# Fitting a nanobody to the helices and loops of Sphingobacterium 5-oxoprolinase

How do you grip a surface that mixes greasy side chains with exposed backbone? This site on 5-oxoprolinase from Sphingobacterium combines helices with loops carrying both hydrophobic and polar residues. A binder has to cover the nonpolar parts while supplying hydrogen bonds to any polar groups it cuts off from water.

Target sequence: MQTPHELYQHLVQNFHHYSIKELVNLNNDLVRNASWGTQKAAFRTAVLNSLARKGVNLSRIISHDDGFTTVQLVAVELGEDNTLIPLAC

Starting nanobody (VHH): QVQLVESGGGSVQAGGSLRLSCAASGSTSDIYSMGWFRQAPGKEREGVAALNRYLDFTYYADSVKGRFTVSLDNAKNTVYLQMNSLKPEDTALYYCAAIPMSNILISGRKDFQYWGQGTQVTVSA

The predicted pose of the binder on its target:
């Protein structure tokens, strides 16, 4: 049985070949599509980690309202300074 | 199941330091974020400091910024809270908590999956 962490590790290796645009599009598909099931968290975490490794700034989508560091479940666009900008819808 | 065990609490005079530890055991591979919470008598539990295992971000409550440092040893599955320049208002029961990756996208984020028993920190004037 593959754990979410094991799935994450596999995905990050595969996403090495993806462009920033492709990863942004994949994040938005993941956020907008309810049919991903239980693997969605690992996929999205891998997408976001891969974006960060490529120098994309994630600070505008980090949430700490509940006392943890988690990520807002939002679609994004890439801003001029290589920062992910949350979209309202 | 994940078990969280806090240690390092105690009594200290104002201005002193303490280091809390929280060791995670069990099915720890899925832990997404770990952090520290505290609750003083008659007050609501509040977040103190947390970090994300995957995205290299940390959180600190405004009341502890510059005095407390959270860190993670992945090899030991242990999160630490270094508390410096302690004040009487830091007196509280300190809890370690963790969110597994499976819970980060589900409605009802406030039902955290794993909590420790707490360790008491008492800071005397």
């Amino acid at each position: 049985m593959q754990t979410p962490h094991e799935l994450y590790q596999h995905l990050v290796q595969n996403f090495h070949h993806y462009s920033i645009k492709e990863l942004v599009n994949l994040n938005n598909d993941l956020v907008r599509n309810a049919s991903w099931g239980t693997q969605k968290a690992a996929f999205r975490t891998a997408v976001l980690n891969s974006l960060a490794r490529k120098g994309v700034n994630l600070s505008r989508i980090i949430s700490h309202d509940d006392g943890f560091t988690t990520v807002q479940l939002v679609a994004v666009e890439l801003g001029e300074d290589n920062t992910l900008i949350p979209l309202a819808c | 199941q994940v078990q969280l065990v806090e240690s390092g609490g105690g009594s200290v005079q104002a201005g002193g330091s303490l280091r809390l530890s929280c060791a995670a055991s069990g099915s720890t591979s899925d832990i997404y974020s770990m952090g520290w919470f505290r609750q003083a008598p008659g007050k609501e539990r509040e977040g103190v400091a947390a970090l994300n295992r995957y995205l290299d971000f940390t959180y600190y409550a405004d009341s502890v910024k510059g005095r407390f440092t959270v860190s993670l040893d992945n090899a030991k599955n242990t999160v630490y809270l270094q508390m410096n320049s302690l004040k009487p208002e830091d007196t509280a029961l300190y809890y370690c908590a963790a969110i597994p990756m499976s819970n980060i996208l589900i409605s009802g984020r406030k039902d955290f999956q794993y909590w420790g028993q707490g360790t008491q920190v008492t800071v005397s004037a």

All structures, and every verdict on whether binding rose, fell or held, came from computation rather than measurement. Numbering is sequential along each chain, with no antibody scheme, and residues belong to the nanobody unless marked as the target's.

In the starting model, S33 of CDR1, framework F37, A50 of CDR2, and A97 and I99 of CDR3 surrounded target F68. S33 and N52 hydrogen-bonded to the backbone of target T69. Further along CDR2, Y54, L55 and F57 stretched from the target's helices to its loop at L58 and I62, while M101, I104 and L105 of CDR3 gathered around target A41.

## 1. Positions 32 and 53

Changing Y to V at position 32 and R to G at position 53 was computed to be strongly unfavorable. Y32 had rested against target T45 and T70, while R53 only grazed target H5. The mutant could not be placed reliably on the target, so there were no new contacts to interpret and neither mutation could be singled out.

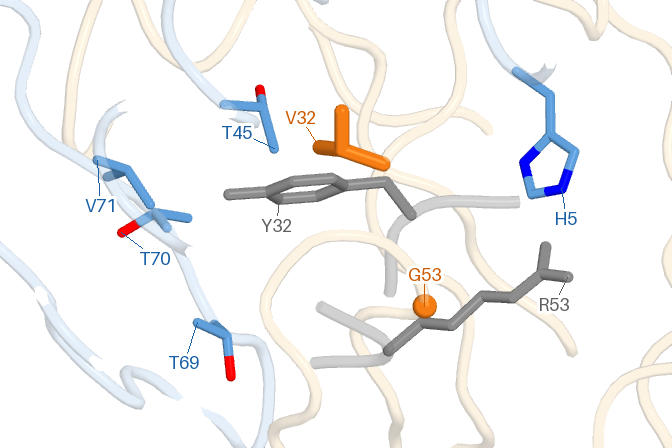
Y to V at position 32 and R to G at position 53 near target H5, T45 and T70, with old side chains gray, new ones orange and target residues blue. The close-ups each come from a single predicted structure, whose polar contacts are dashed; the discussion ignores those that don't recur across predictions.

## 2. Positions 99 and 112

With I to G at position 99 and F to T at position 112, computed binding went down sharply. I99 had helped enclose target F68, whereas F112 had no lasting target contact. No dependable binding geometry emerged. Glycine plausibly removed one wall of the pocket, though the second mutation may also have disturbed CDR3.

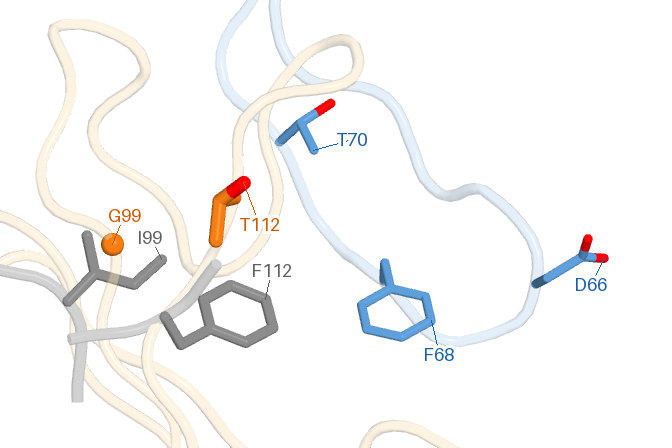
I to G at position 99 and F to T at position 112, with target D66, F68 and T70.

## 3. Position 33

On its own, S to V at position 33 was predicted to be very harmful. Serine had touched target F68 and bonded to the backbone of target T69. Valine held neither contact, and N52 lost its bond to that backbone too. A branched side chain without a hydroxyl apparently fitted this polar spot poorly.

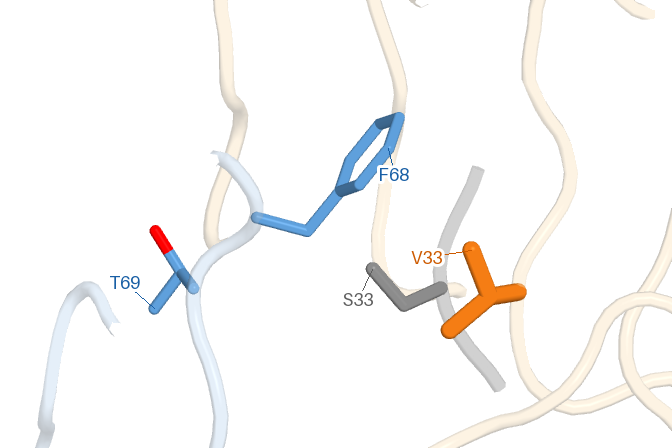
S to V at position 33 beside target F68 and T69.

## 4. Position 32

The mutation of Y to F at position 32 was predicted to be harmless but no improvement, and it was not kept. The ring moved from target T45 and T70 to target V71. S33 lost its hydrogen bond, while I104 gained a backbone hydrogen bond with target R44, perhaps in compensation. The tyrosine hydroxyl looked dispensable.

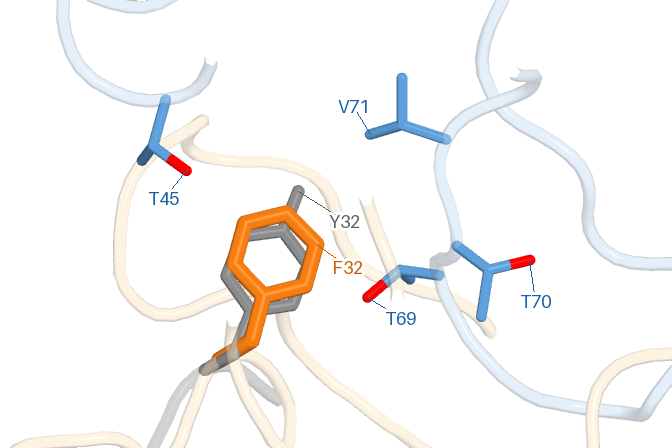
Y to F at position 32 among target T45, T70 and V71.

## 5. Position 59

For Y to T at position 59, the predicted effect was negative. Threonine kept tyrosine's contact with target H64 and added target T69. However, S33 lost its hydrogen bond, Y32 left target T70, and F37 left target G67. The larger ring may have helped seat the whole loop.

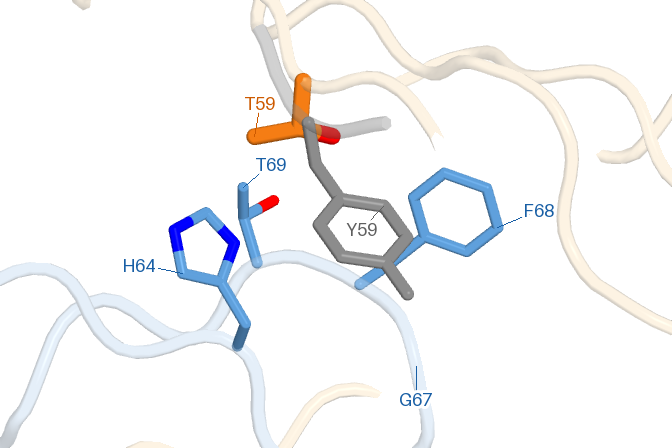
Y to T at position 59 near target H64, G67 and T69.

## 6. Positions 54 and 97

Combining Y to F at position 54 with A to I at position 97 sent computed binding far down. F54 still lay against target H5, Y8 and T45 but lacked the hydroxyl that had bonded to the histidine. I97 still touched target F68, yet S33 lost its bond to the loop. The missing hydroxyl, a crowded pocket or both could have been responsible.

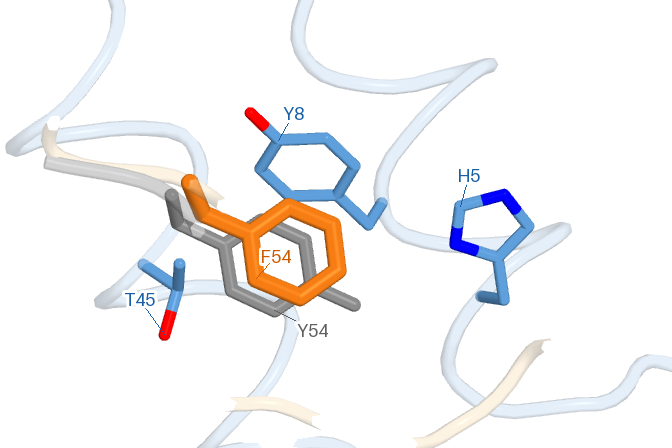
Y to F at position 54 against target H5, Y8 and T45.

## 7. Positions 54 and 57

Pairing Y to F at position 54 with F to Y at position 57 was computed to be highly unfavorable. Position 54 again lost its hydrogen bond to target H5, although its backbone gained one to target Y8. Y57 bonded to the backbone of target L58 but gave up contact with target S59. The mutation shared with mutant 6 cast suspicion on F54, without isolating it.

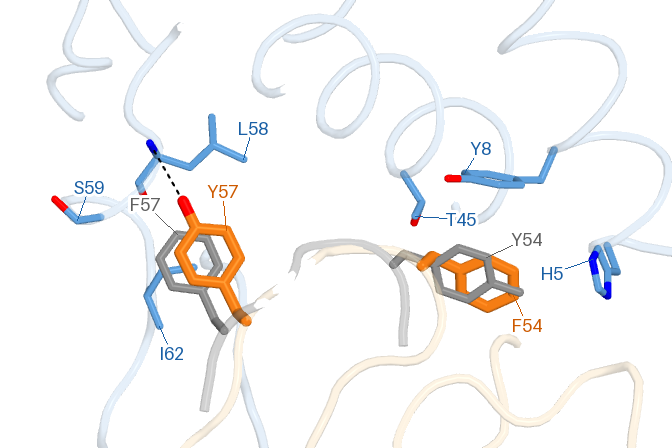
Y to F at position 54 and F to Y at position 57, with target H5, Y8, L58 and I62.

## 8. Positions 57 and 112

Computed binding went down with F to L at position 57 and F to Y at position 112. Phenylalanine had spanned target L58, S59 and I62, but leucine reached only the last. Y112 picked up target F68, while S33 lost its hydrogen bond. Reduced coverage at position 57 was one likely cost.

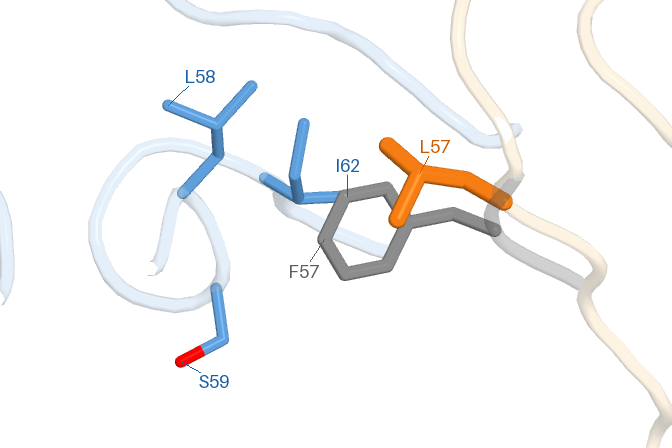
F to L at position 57 beside target L58, S59 and I62.

## 9. Positions 29 and 33

Together, S to K at position 29 and S to E at position 33 were predicted to be harmful. K29, at a previously marginal position, made a backbone hydrogen bond to target H5. E33 kept serine's contacts and added a bond to target T69. However, N52 lost its own bond to that residue and L55 left target L58, so the new interactions may have displaced better ones.

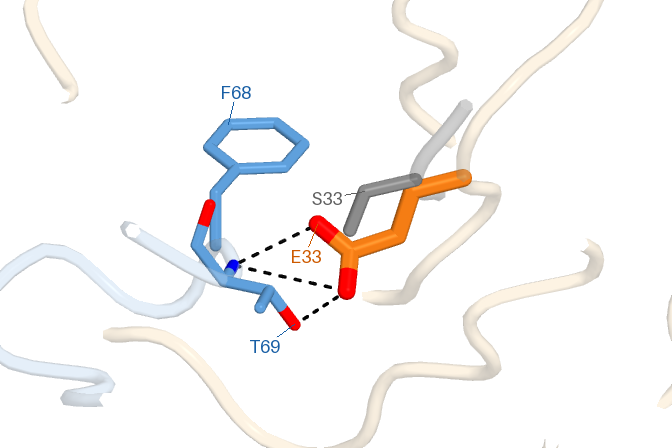
S to E at position 33 next to target F68 and T69.

## 10. Position 57

Mutating F to H at position 57 had a negative predicted effect. Histidine retained target I62 and reached target T69, but let go of target L58 and S59. Its smaller, more polar ring was presumably a poorer cover for this largely hydrophobic patch.

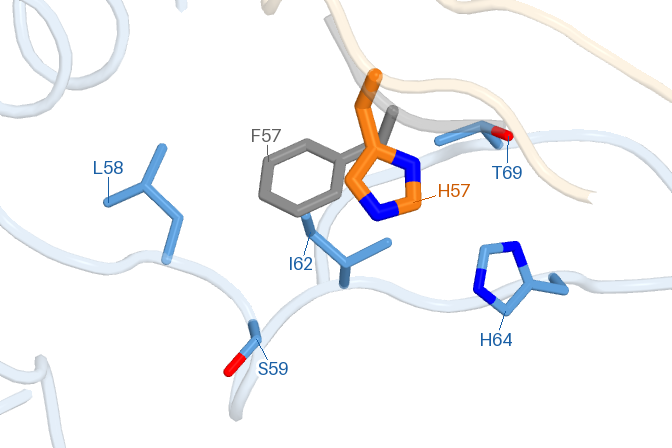
F to H at position 57 with target L58, S59, I62 and T69.

## 11. Positions 105 and 112

Changing L to S at position 105 and F to M at position 112 was computed to be favorable, and this mutant replaced the starting design as the current lead. L105 had leaned on target K40, A41 and L73, while serine merely brushed the last of these. Neither residue at position 112 held a consistent target contact. The contacts did not explain the gain, and both mutations were carried forward with their separate contributions unknown.

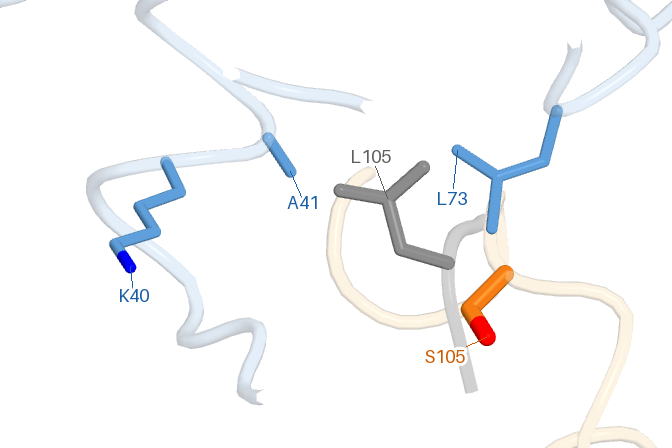
L to S at position 105 near target K40, A41 and L73.

## 12. Position 57

With F to Y at position 57, computed binding went up, and the mutation joined the current lead. Tyrosine preserved the ring's contacts with target L58, S59 and I62 and added a hydrogen bond to the backbone of target L58. It apparently satisfied a polar group at no cost in packing. This also pointed toward F54 as the problem in mutant 7, although the backgrounds differed.

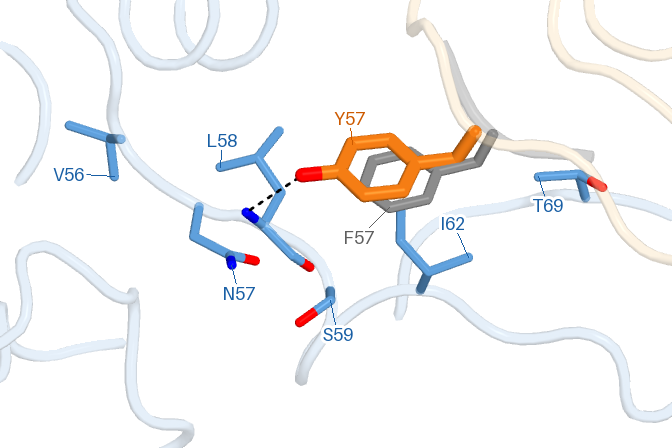
F to Y at position 57 alongside target L58, S59 and I62.

## 13. Position 57

Going from Y to L at position 57 had a strongly negative predicted effect. The hydrogen bond and the contacts with target L58 and S59 vanished, leaving only target I62. A50 also lost a backbone hydrogen bond that it made to target T69 in the current lead. As in mutant 8, leucine seemed too short to span the patch.

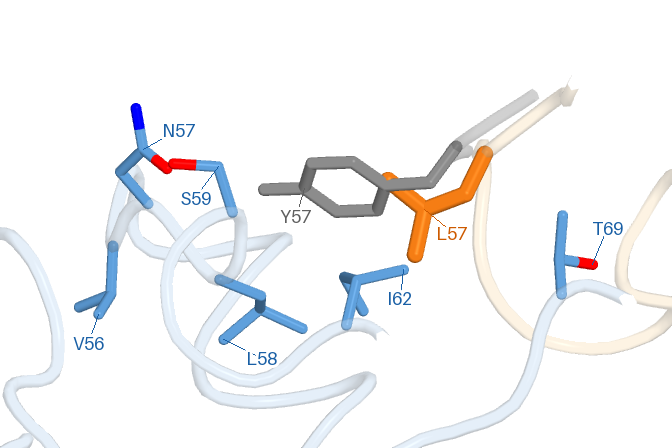
Y to L at position 57 with target L58, S59, I62 and T69.

## 14. Positions 32 and 33

The combination of Y to R at position 32 and S to F at position 33 was predicted to be severely harmful. In the current lead, Y32 touched target T70 and S33 engaged target F68 and T69. The mutant gave no trustworthy model of the complex. A phenyl ring may have overfilled serine's space, but arginine could have contributed too.

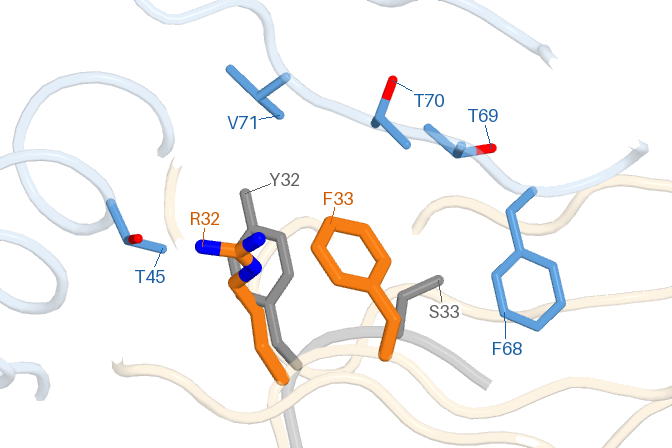
Y to R at position 32 and S to F at position 33 near target F68, T69 and T70.

## 15. Position 30

Computed binding stayed about level with D to E at position 30, so the current lead was retained. Aspartate had only skimmed target P4, and glutamate found no regular partner. Elsewhere, M101 reached target T45 and S105 reached target G37. Position 30 appeared peripheral enough to accept either acid.

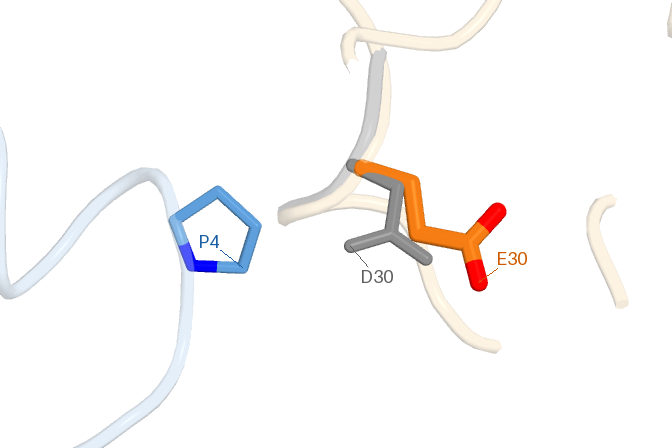
D to E at position 30 near target P4.

## 16. Positions 98 and 105

Introducing A to R at position 98 and S to G at position 105 was computed to be very unfavorable. Both positions made only glancing target contacts before and after, but S33 lost its hold on target F68 and T69. The damage was probably indirect, with arginine's bulk or glycine's flexibility altering CDR3 beside the pocket.

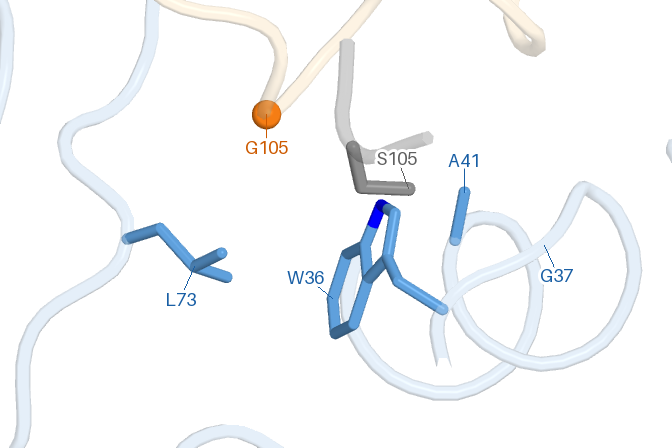
S to G at position 105 with target W36, G37, A41 and L73.

## 17. Positions 55 and 57

For L to F at position 55 with Y to N at position 57, the predicted effect was negative. F55 kept leucine's contacts with target L48, N49 and L58 and added target T45 and V71. N57 lost tyrosine's hydrogen bond and touched only target I62. Losing that ring probably outweighed any benefit of F55, which was not tested alone.

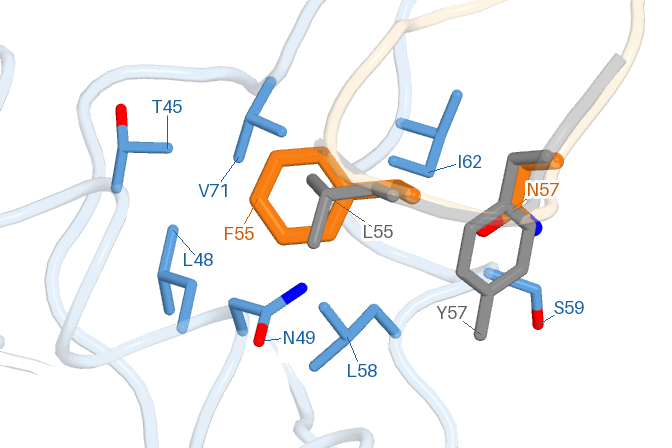
L to F at position 55 and Y to N at position 57 among target T45, L48, L58, I62 and V71.

## 18. Positions 30 and 33

Computed binding went down steeply with D to G at position 30 and S to R at position 33. Glycine gave up only a faint contact with target P4. Arginine still bonded to the backbone of target T69 but lost target F68, and Y32, F37 and A50 each lost an interaction with that loop. Keeping the bond was apparently insufficient with so large a side chain, although glycine may also have loosened CDR1.

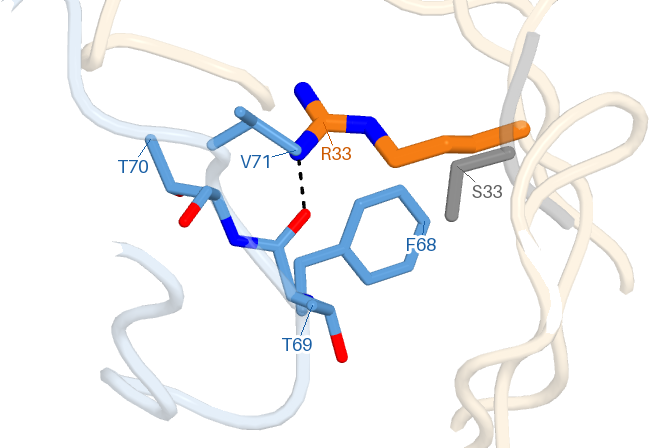
S to R at position 33 beside target F68, T69 and T70.

## 19. Positions 52 and 113

The mutant with N to A at position 52 and Q to A at position 113 was computed to be strongly unfavorable. A52 still touched target T69 but could not reproduce asparagine's bond to its backbone. Position 113 stayed at the fringe of target F68. The nanobody shifted, separating S33 from target F68 and L55 from target L58. This suggested an anchoring role for N52, though the two mutations were not separated.

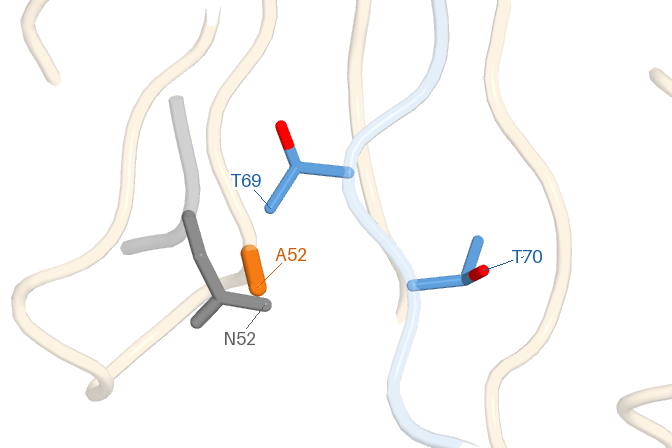
N to A at position 52 next to target T69 and T70.

## What this target wants from a binder

The best design overall was mutant 12, with far better predicted binding than the start and a confidently modelled interface. It carried F to Y at position 57, L to S at position 105 and F to M at position 112.

Final sequence: QVQLVESGGGSVQAGGSLRLSCAASGSTSDIYSMGWFRQAPGKEREGVAALNRYLDYTYYADSVKGRFTVSLDNAKNTVYLQMNSLKPEDTALYYCAAIPMSNISISGRKDMQYWGQGTQVTVSA

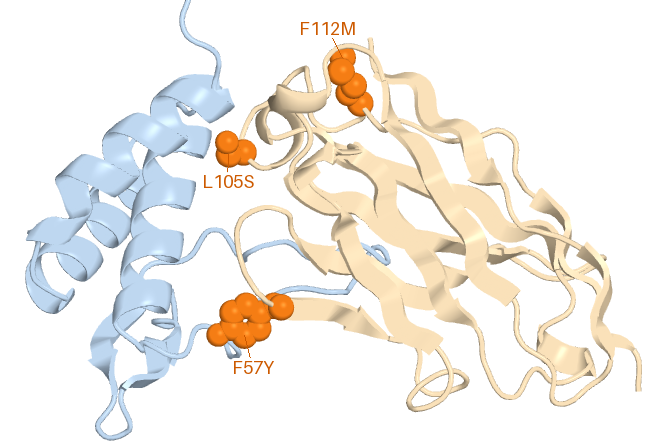
The final complex, with the target pale blue, the nanobody pale orange and side chains that differ from the start as orange spheres.

The predictions favored a pocket for target F68 built from small S33, A50 and A97 and the larger hydrophobic F37 and I99, with S33 and N52 bonding to the backbone of target T69. They also favored three CDR2 tyrosines: Y54 bonding to target H5, Y59 against target H64, and Y57 covering target L58, S59 and I62 while bonding to the backbone. L55 supplied nonpolar contact beside them, and M101 and I104 covered target A41. Position 32 accepted Y or F, position 30 accepted D or E, and S105 and M112 were supported only as a pair.

The predictions argued against anything larger than serine at position 33, a smaller side chain at position 57, and threonine at position 59. Less certainly, since the evidence came from paired mutations, they disfavored removing the polar groups of N52 or Y54, stripping I99, or adding bulk at positions 97 and 98. Several mutants gained contacts and still lost computed binding, so the favored addition was a hydrogen bond that left the existing packing intact.